Redesigning a nanobody against a HicB antitoxin

The target is a type II toxin-antitoxin system HicB family antitoxin from Streptomyces.

Target sequence: MTIKVSAVVSHESPWWVARCVEAEVSSQGTSEQEALENLKDAVEAYLKAEPILTLDEPPRLEEIEVGS

Starting nanobody, numbered sequentially along the chain: QVQLQESGGGLVQAGGSLRLSCAASGRGFSIKIMGWYRQAPGKERELVATITSGGRINYADSVRGRFTIARDNAKNTVYLQMNSLNPEDTAVYYCNALVRYPGETGLWAYWGQGTQVTVSS

Nothing here comes from a binding experiment: every structure and every outcome is a computed prediction.

Does pairing I33->T with T105->R undermine what the starting nanobody already does well? Yes, predicted binding weakens. I33, in CDR1, rests against Y46 and A49 on a target helix, and the smaller, more polar threonine makes no lasting contact. In CDR3, arginine turns T105's hydrogen bond with target E24 into a salt bridge. Lost hydrophobic contact may outweigh the new charge pair, though the replacements are not tested separately.

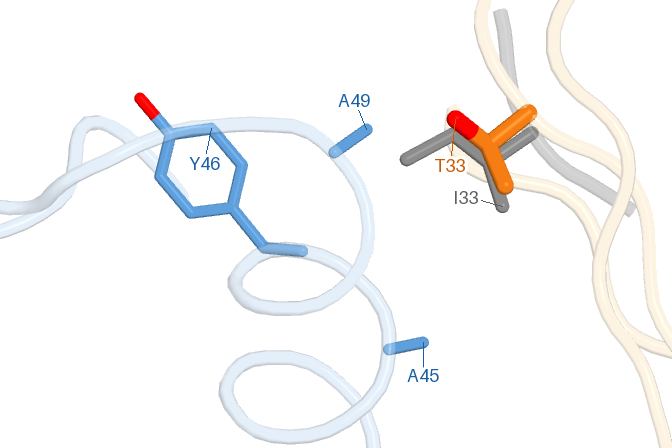
I33->T beside target A45, Y46 and A49, with the old side chain in gray, the new one in orange and target residues in blue. Throughout, dashed lines are the polar contacts of just the one model drawn; some don't hold up in repeat predictions, and the text doesn't count them.

What are T105->K and L107->W together likely to do to binding? Likely diminish it. Lysine gives up the hydrogen bond to target E24 and only grazes that residue. In CDR3, tryptophan keeps L107's backbone hydrogen bonds to the target strand at E24 and S26, along with its contact with Y46. However, binder L47 and T50 lose touch with the target helix, so the bulky ring may be shifting how the nanobody sits.

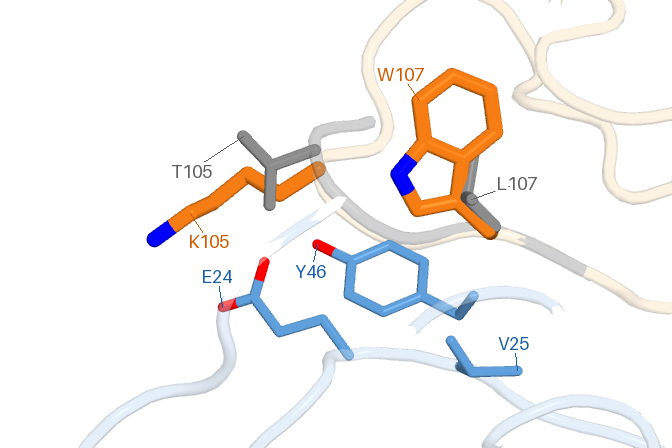
L107->W and T105->K with target E24, V25 and Y46.

With L98->M and Y110->S in CDR3, is predicted binding increased, decreased or unchanged? Decreased. Leucine touches target Y46, and the flexible methionine reaches A42 and A45 as well, but binder I33 loses target A49 and binder T50 loses A45. Position 110 has no stable target contact as either residue. The tyrosine might support the loop's shape, but the contacts do not settle which replacement is responsible.

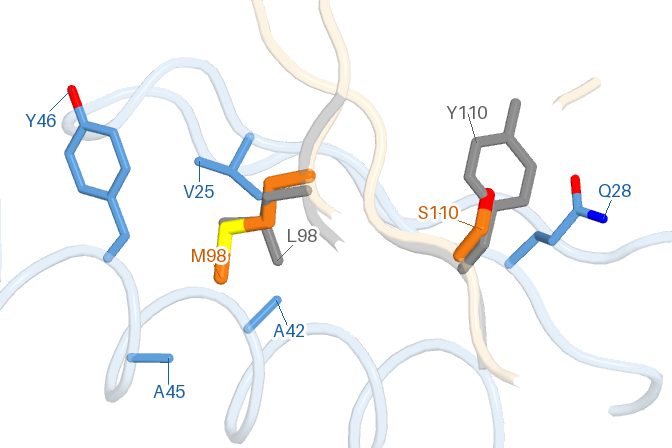
L98->M and Y110->S with target V25, Q28, A42, A45 and Y46.

Does binding drop in the mutant carrying R56->T and A109->S? Yes, it is predicted to drop. R56, in CDR2, hydrogen bonds to the backbone of target A49, and the short threonine loses that hold, while binder I33 also slips off A49. At CDR3 position 109, serine preserves alanine's backbone bond to target S26. The visible damage therefore lies at the end of the target helix, although serine may contribute to the loss.

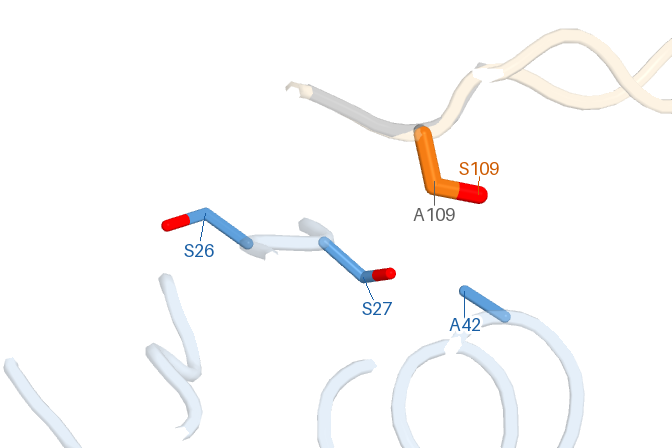
A109->S near target S26, S27 and A42.

True or false: would L107->V with A109->N cost the binder some of its binding? True, and the predicted loss is large. Both positions normally pair with the target strand through their backbones, but this mutant cannot be placed on the target reliably, so its contacts are unknown. A shorter side chain at 107 and a polar one at 109 may together unsettle that pairing.

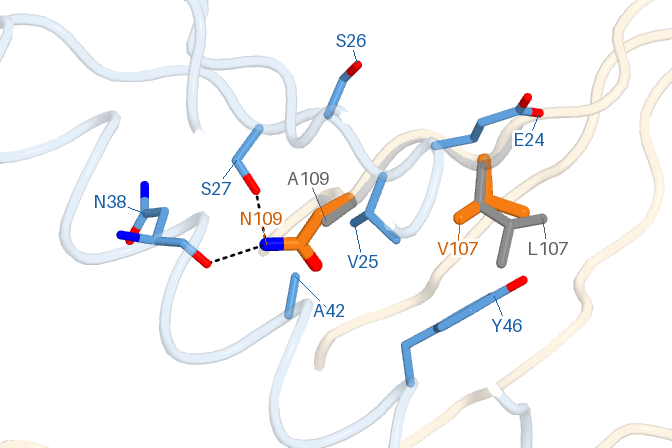
L107->V and A109->N with target E24 to S27, N38, A42 and Y46.

Does combining G28->D with L107->P undermine the parent sequence, which is still the starting nanobody? Yes, the model expects weaker binding. CDR1 position 28 makes no persistent target contact before or after. Proline touches target V25 and Y46 and keeps the backbone bond to S26, but it has no amide hydrogen to donate, and the bond to E24 disappears. Binder K32 gains contact with target Y46, while binder T50 and N58 let go of the helix.

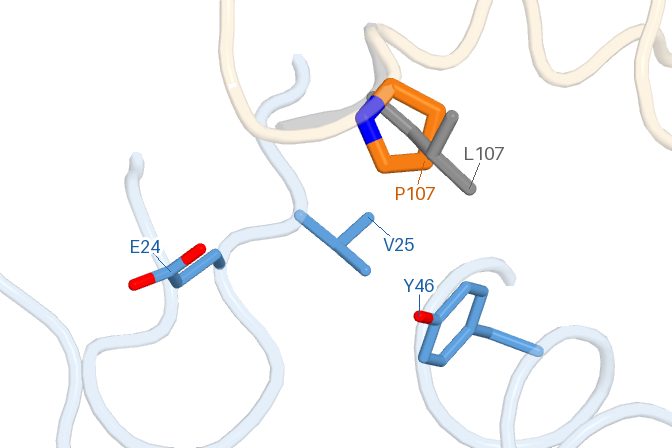
L107->P with target E24, V25 and Y46.

What is L107->P likely to do on its own? Likely diminish binding, and sharply. Proline again keeps the S26 bond, touches V25 and Y46, and loses the backbone bond to target E24, while binder T50 comes away from target A45. This suggests that an intact strand pairing matters more than the added contact with V25. The contacts do not clearly explain why the loss is milder alongside G28->D.

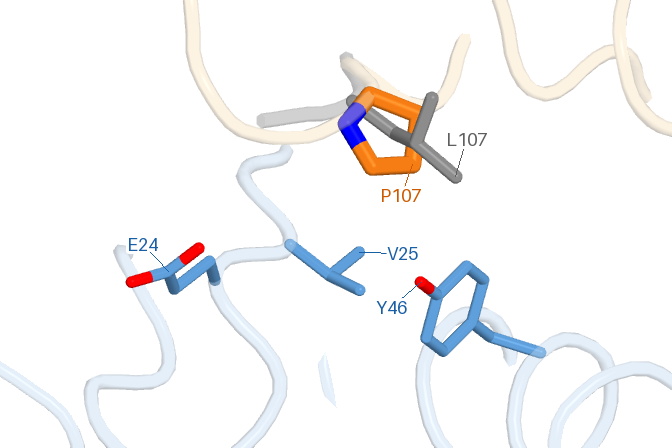
L107->P as a lone replacement, with target E24, V25 and Y46.

Do N58->Y and A109->F leave predicted binding increased, decreased or unchanged? Increased. In CDR2, tyrosine keeps asparagine's contact with target K48, offering a broad ring to the lysine's hydrocarbon stem. Phenylalanine retains the backbone bond to target S26 and also reaches D41 and A42 on the helix, plausibly filling space that alanine leaves empty. Binder L98 gains target A45, and binder W111 takes over from R45 in hydrogen bonding to target N38. The credit belongs to the pair, and this mutant becomes the parent sequence.

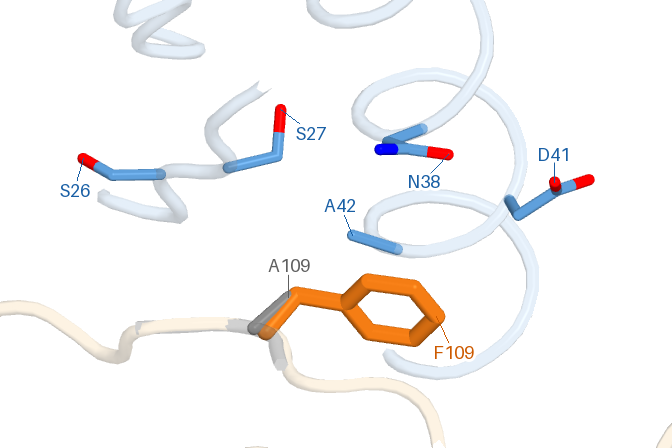
A109->F with target S26, S27, N38, D41 and A42.

Does binding drop with R56->H? No, it is predicted to hold about steady. In this parent sequence, R56 hydrogen bonds to the backbone of target A49 and leans on P51. Histidine does the same, and binder W108 picks up contact with target S27. Arginine itself seems dispensable if another side chain can reach the end of the helix. With no clear gain, the replacement is not kept.

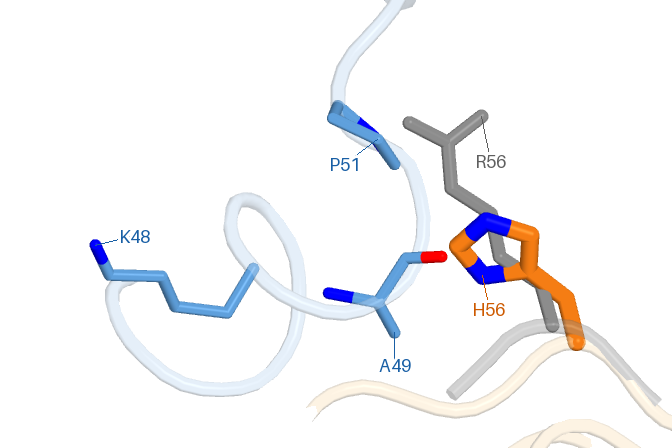
R56->H beside target K48, A49 and P51.

True or false: would T105->K alone cost the binder some of its binding? False; predicted binding is retained at about the same level. Lisine's positive charge might be expected to suit target E24, yet it merely brushes the glutamate, and threonine's hydrogen bond is gone. That bond seems to count for little, which casts suspicion on L107->W in the earlier pairing, albeit in a different parent sequence. T105 stays.

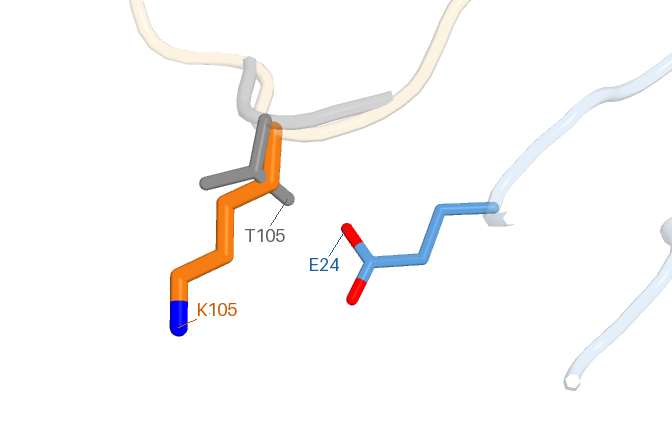
T105->K beside target E24.

Does G106->K with F109->S undermine the parent sequence? Yes, predicted binding falls steeply. G106, in CDR3, hardly meets target E24. Lysine lies against it but brings a positive charge close to target R19. Serine keeps the backbone bond to target S26 and touches S27, while giving up phenylalanine's contacts with D41 and A42. Binder T52, L98 and W108 lose contacts too. Charge repulsion and the missing ring are both plausible causes.

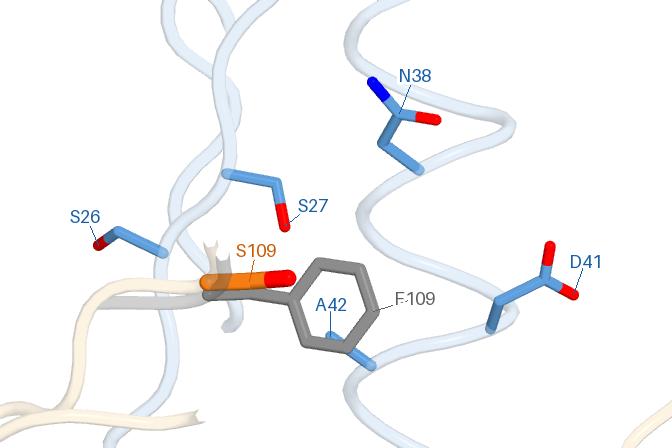
F109->S with target S26, S27, N38, D41 and A42.

What are R56->K and T105->S likely to do to binding? Likely enhance it. Lysine rests against target A49, without arginine's backbone hydrogen bond or its contact with P51, and serine preserves the hydrogen bond to target E24. Binder W108 gains target S27, while binder T52 loses A49. These small shifts do not really explain the improvement. Both replacements are carried into the new parent sequence.

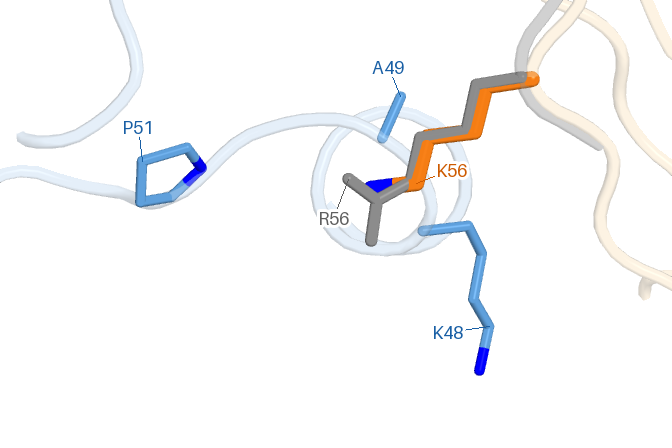
R56->K beside target K48, A49 and P51.

With Y58->E and F109->L, is predicted binding increased, decreased or unchanged? Decreased, by a wide margin. Glutamate forms a salt bridge with target K48 where tyrosine lay against it, and leucine keeps the S26 backbone bond while touching target N38, D41 and A42. That sounds favorable, but framework residue Y37 loses its hold on target D41, and binder I33 moves from Y46 to A45, even as binder K32 gains A49 and E50. The aromatic rings may seat the nanobody in a way these substitutes cannot.

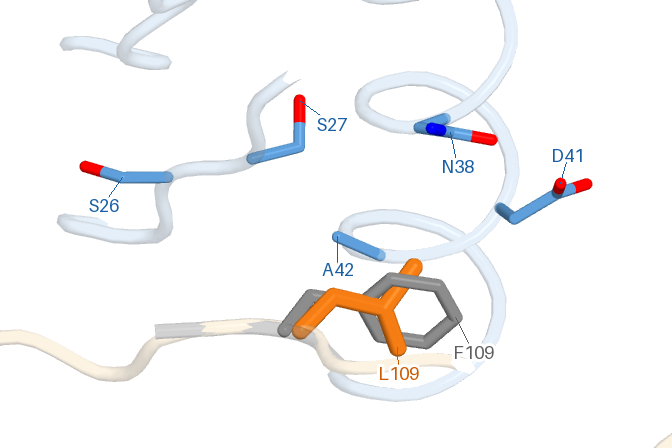
F109->L with target S26, S27, N38, D41 and A42.

Does binding drop when L107->P is combined with F109->A? Yes, the predicted drop is severe. Proline keeps the backbone bond to target S26 and touches V25, but loses the E24 bond and leucine's contact with Y46. Alanine stays bonded to S26 but no longer reaches target D41 or A42. Binder S105 and W111 also lose their hydrogen bonds, and I33 leaves Y46. CDR3 appears to loosen on strand and helix at once.

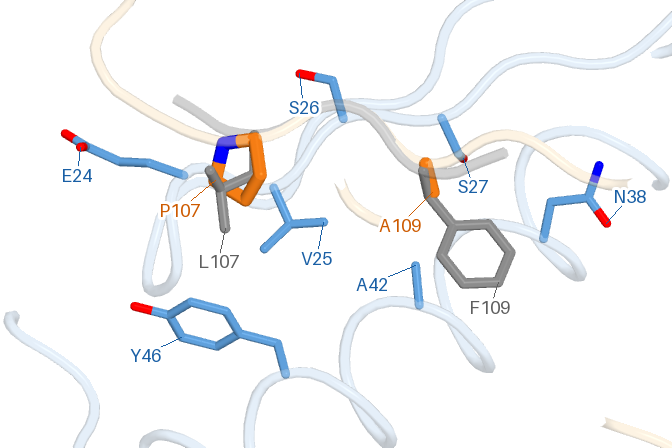
L107->P and F109->A with target E24 to S27, N38, A42 and Y46.

True or false: would L107->R with F109->I cost the binder some of its binding? True, a great deal is predicted to be lost. No trustworthy bound arrangement emerges, so there are no new contacts to compare. Arginine puts a charge where leucine meets target Y46, and isoleucine puts a branched side chain where a flat ring meets D41 and A42. Either could be a poor fit.

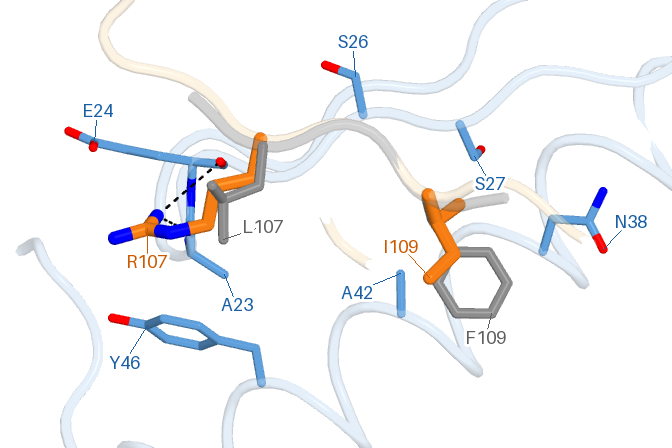
L107->R and F109->I with target A23, E24, S26, S27, N38, A42 and Y46.

Does W108->K undermine what the parent sequence does well? Yes, the modelled binding weakens. This CDR3 tryptophan spreads across V17, S26 and S27 on the target's strands, whereas lysine makes only glancing contact with S26. Binder T52 also replaces K56 against target A49. A narrow, charged side chain probably cannot cover the sheet as the broad ring does.

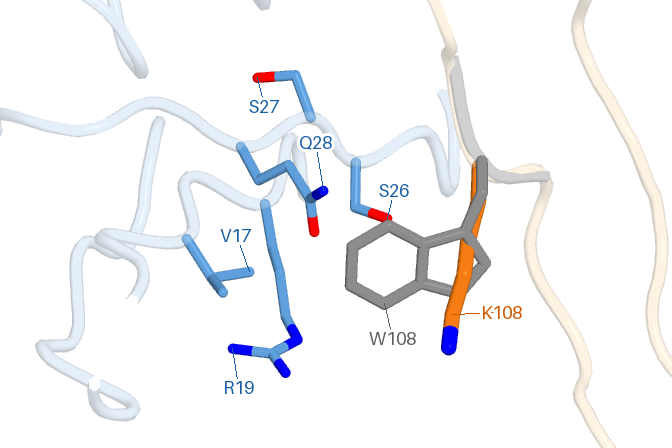
W108->K with target V17, R19, S26, S27 and Q28.

What is G106->K likely to do by itself? Likely diminish binding, and by a lot. Where glycine scarcely reaches target E24, lysine again presses against it and brings its charge near R19, with no other contacts changing. This replacement is thus enough for a large predicted loss even with F109 in place. Repulsion is a reasonable explanation, though the loop may also need glycine's flexibility.

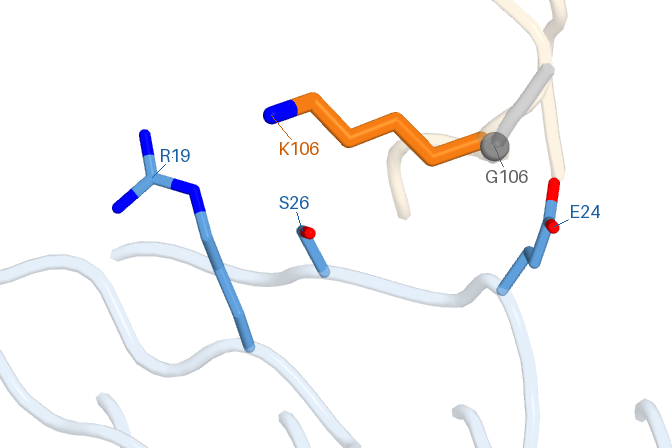
G106->K with target R19, E24 and S26.

Does L98->W leave predicted binding increased, decreased or unchanged? Increased. Leucine touches target A45 and Y46. Tryptophan gives up Y46 but spans V25 on the strand and A42 and A45 on the helix, and it hydrogen bonds to the backbone of A42. Framework residues R45, L47 and W111 gain helix contacts, while binder T50, W108 and F109 each give up some contact. Methionine also reached A42 earlier, so the advantage may lie in a rigid ring that bridges strand and helix and donates a hydrogen bond. This mutant becomes the parent sequence.

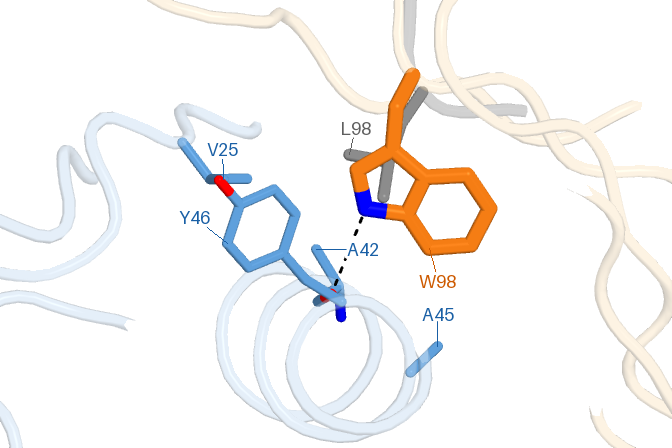
L98->W with target V25, A42, A45 and Y46.

Does binding drop with K32->Y? Yes, it is predicted to drop heavily. In this parent sequence, K32 in CDR1 lies against target E50, in the loop just past the helix, and forms a salt bridge with it. Tyrosine is uncharged and finds no stable contact with the target. The charge pair probably anchors this edge of the interface, so K32 stays.

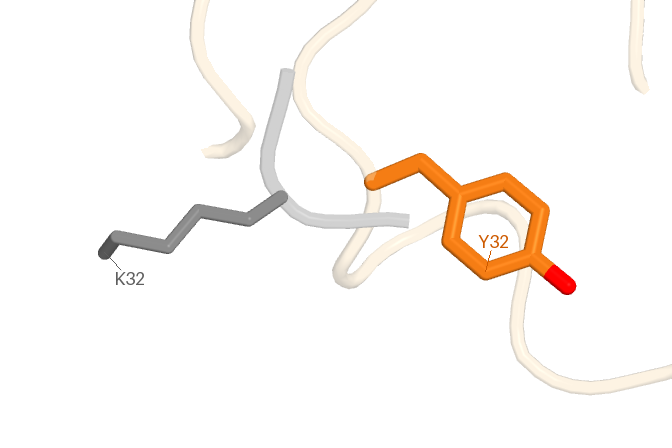
K32->Y, with the old binder laid onto the new pose and no target residue close enough to be drawn.

The best design overall carries R56->K, N58->Y, L98->W, T105->S and A109->F. It is predicted to bind far better than the starting nanobody, and its interface is modelled with confidence.

Final sequence: QVQLQESGGGLVQAGGSLRLSCAASGRGFSIKIMGWYRQAPGKERELVATITSGGKIYYADSVRGRFTIARDNAKNTVYLQMNSLNPEDTAVYYCNAWVRYPGESGLWFYWGQGTQVTVSS

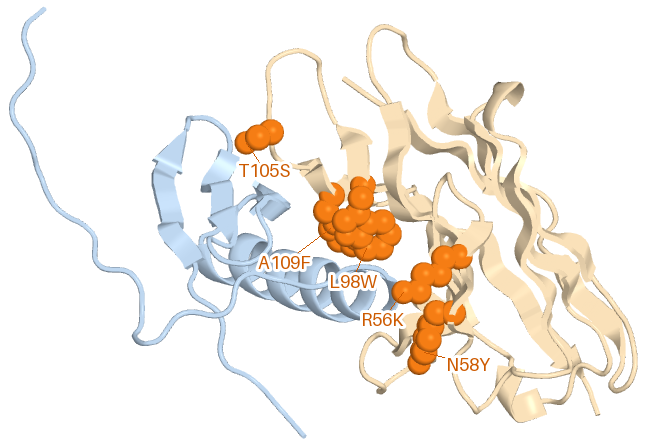
The whole final complex, with the target in pale blue, the binder in pale orange and the side chains that differ from the start as orange spheres.

The predictions favor a binder that grips the target's strand and neighboring helix together. CDR3 should pair its backbone with target E24 and S26 through positions 107 and 109, with leucine at 107 against Y46. Aromatic side chains do well around that pairing: W98 between target V25, A42 and A45, W108 over V17 and S26, and F109 against A42.

Along the helix, the favored design keeps framework Y37, R45 and W111 around target N38 and D41, L47 and Y58 against K48, and the hydrophobic I33 against Y46. At the far end, K56 reaches target A49, with a hydrogen bond to its backbone in the final model, and the positive K32 pairs with E50. Position 105 seems more forgiving, with serine in the best design.

The predictions argue against proline at 107, lysine at 106 near target R19, lysine in place of W108, and trading the charge at 32 for tyrosine. Every mutant that removes F109 also fares far worse, though each carries a second replacement. New salt bridges to target E24 or K48 do not rescue mutants that lose their fit against the helix.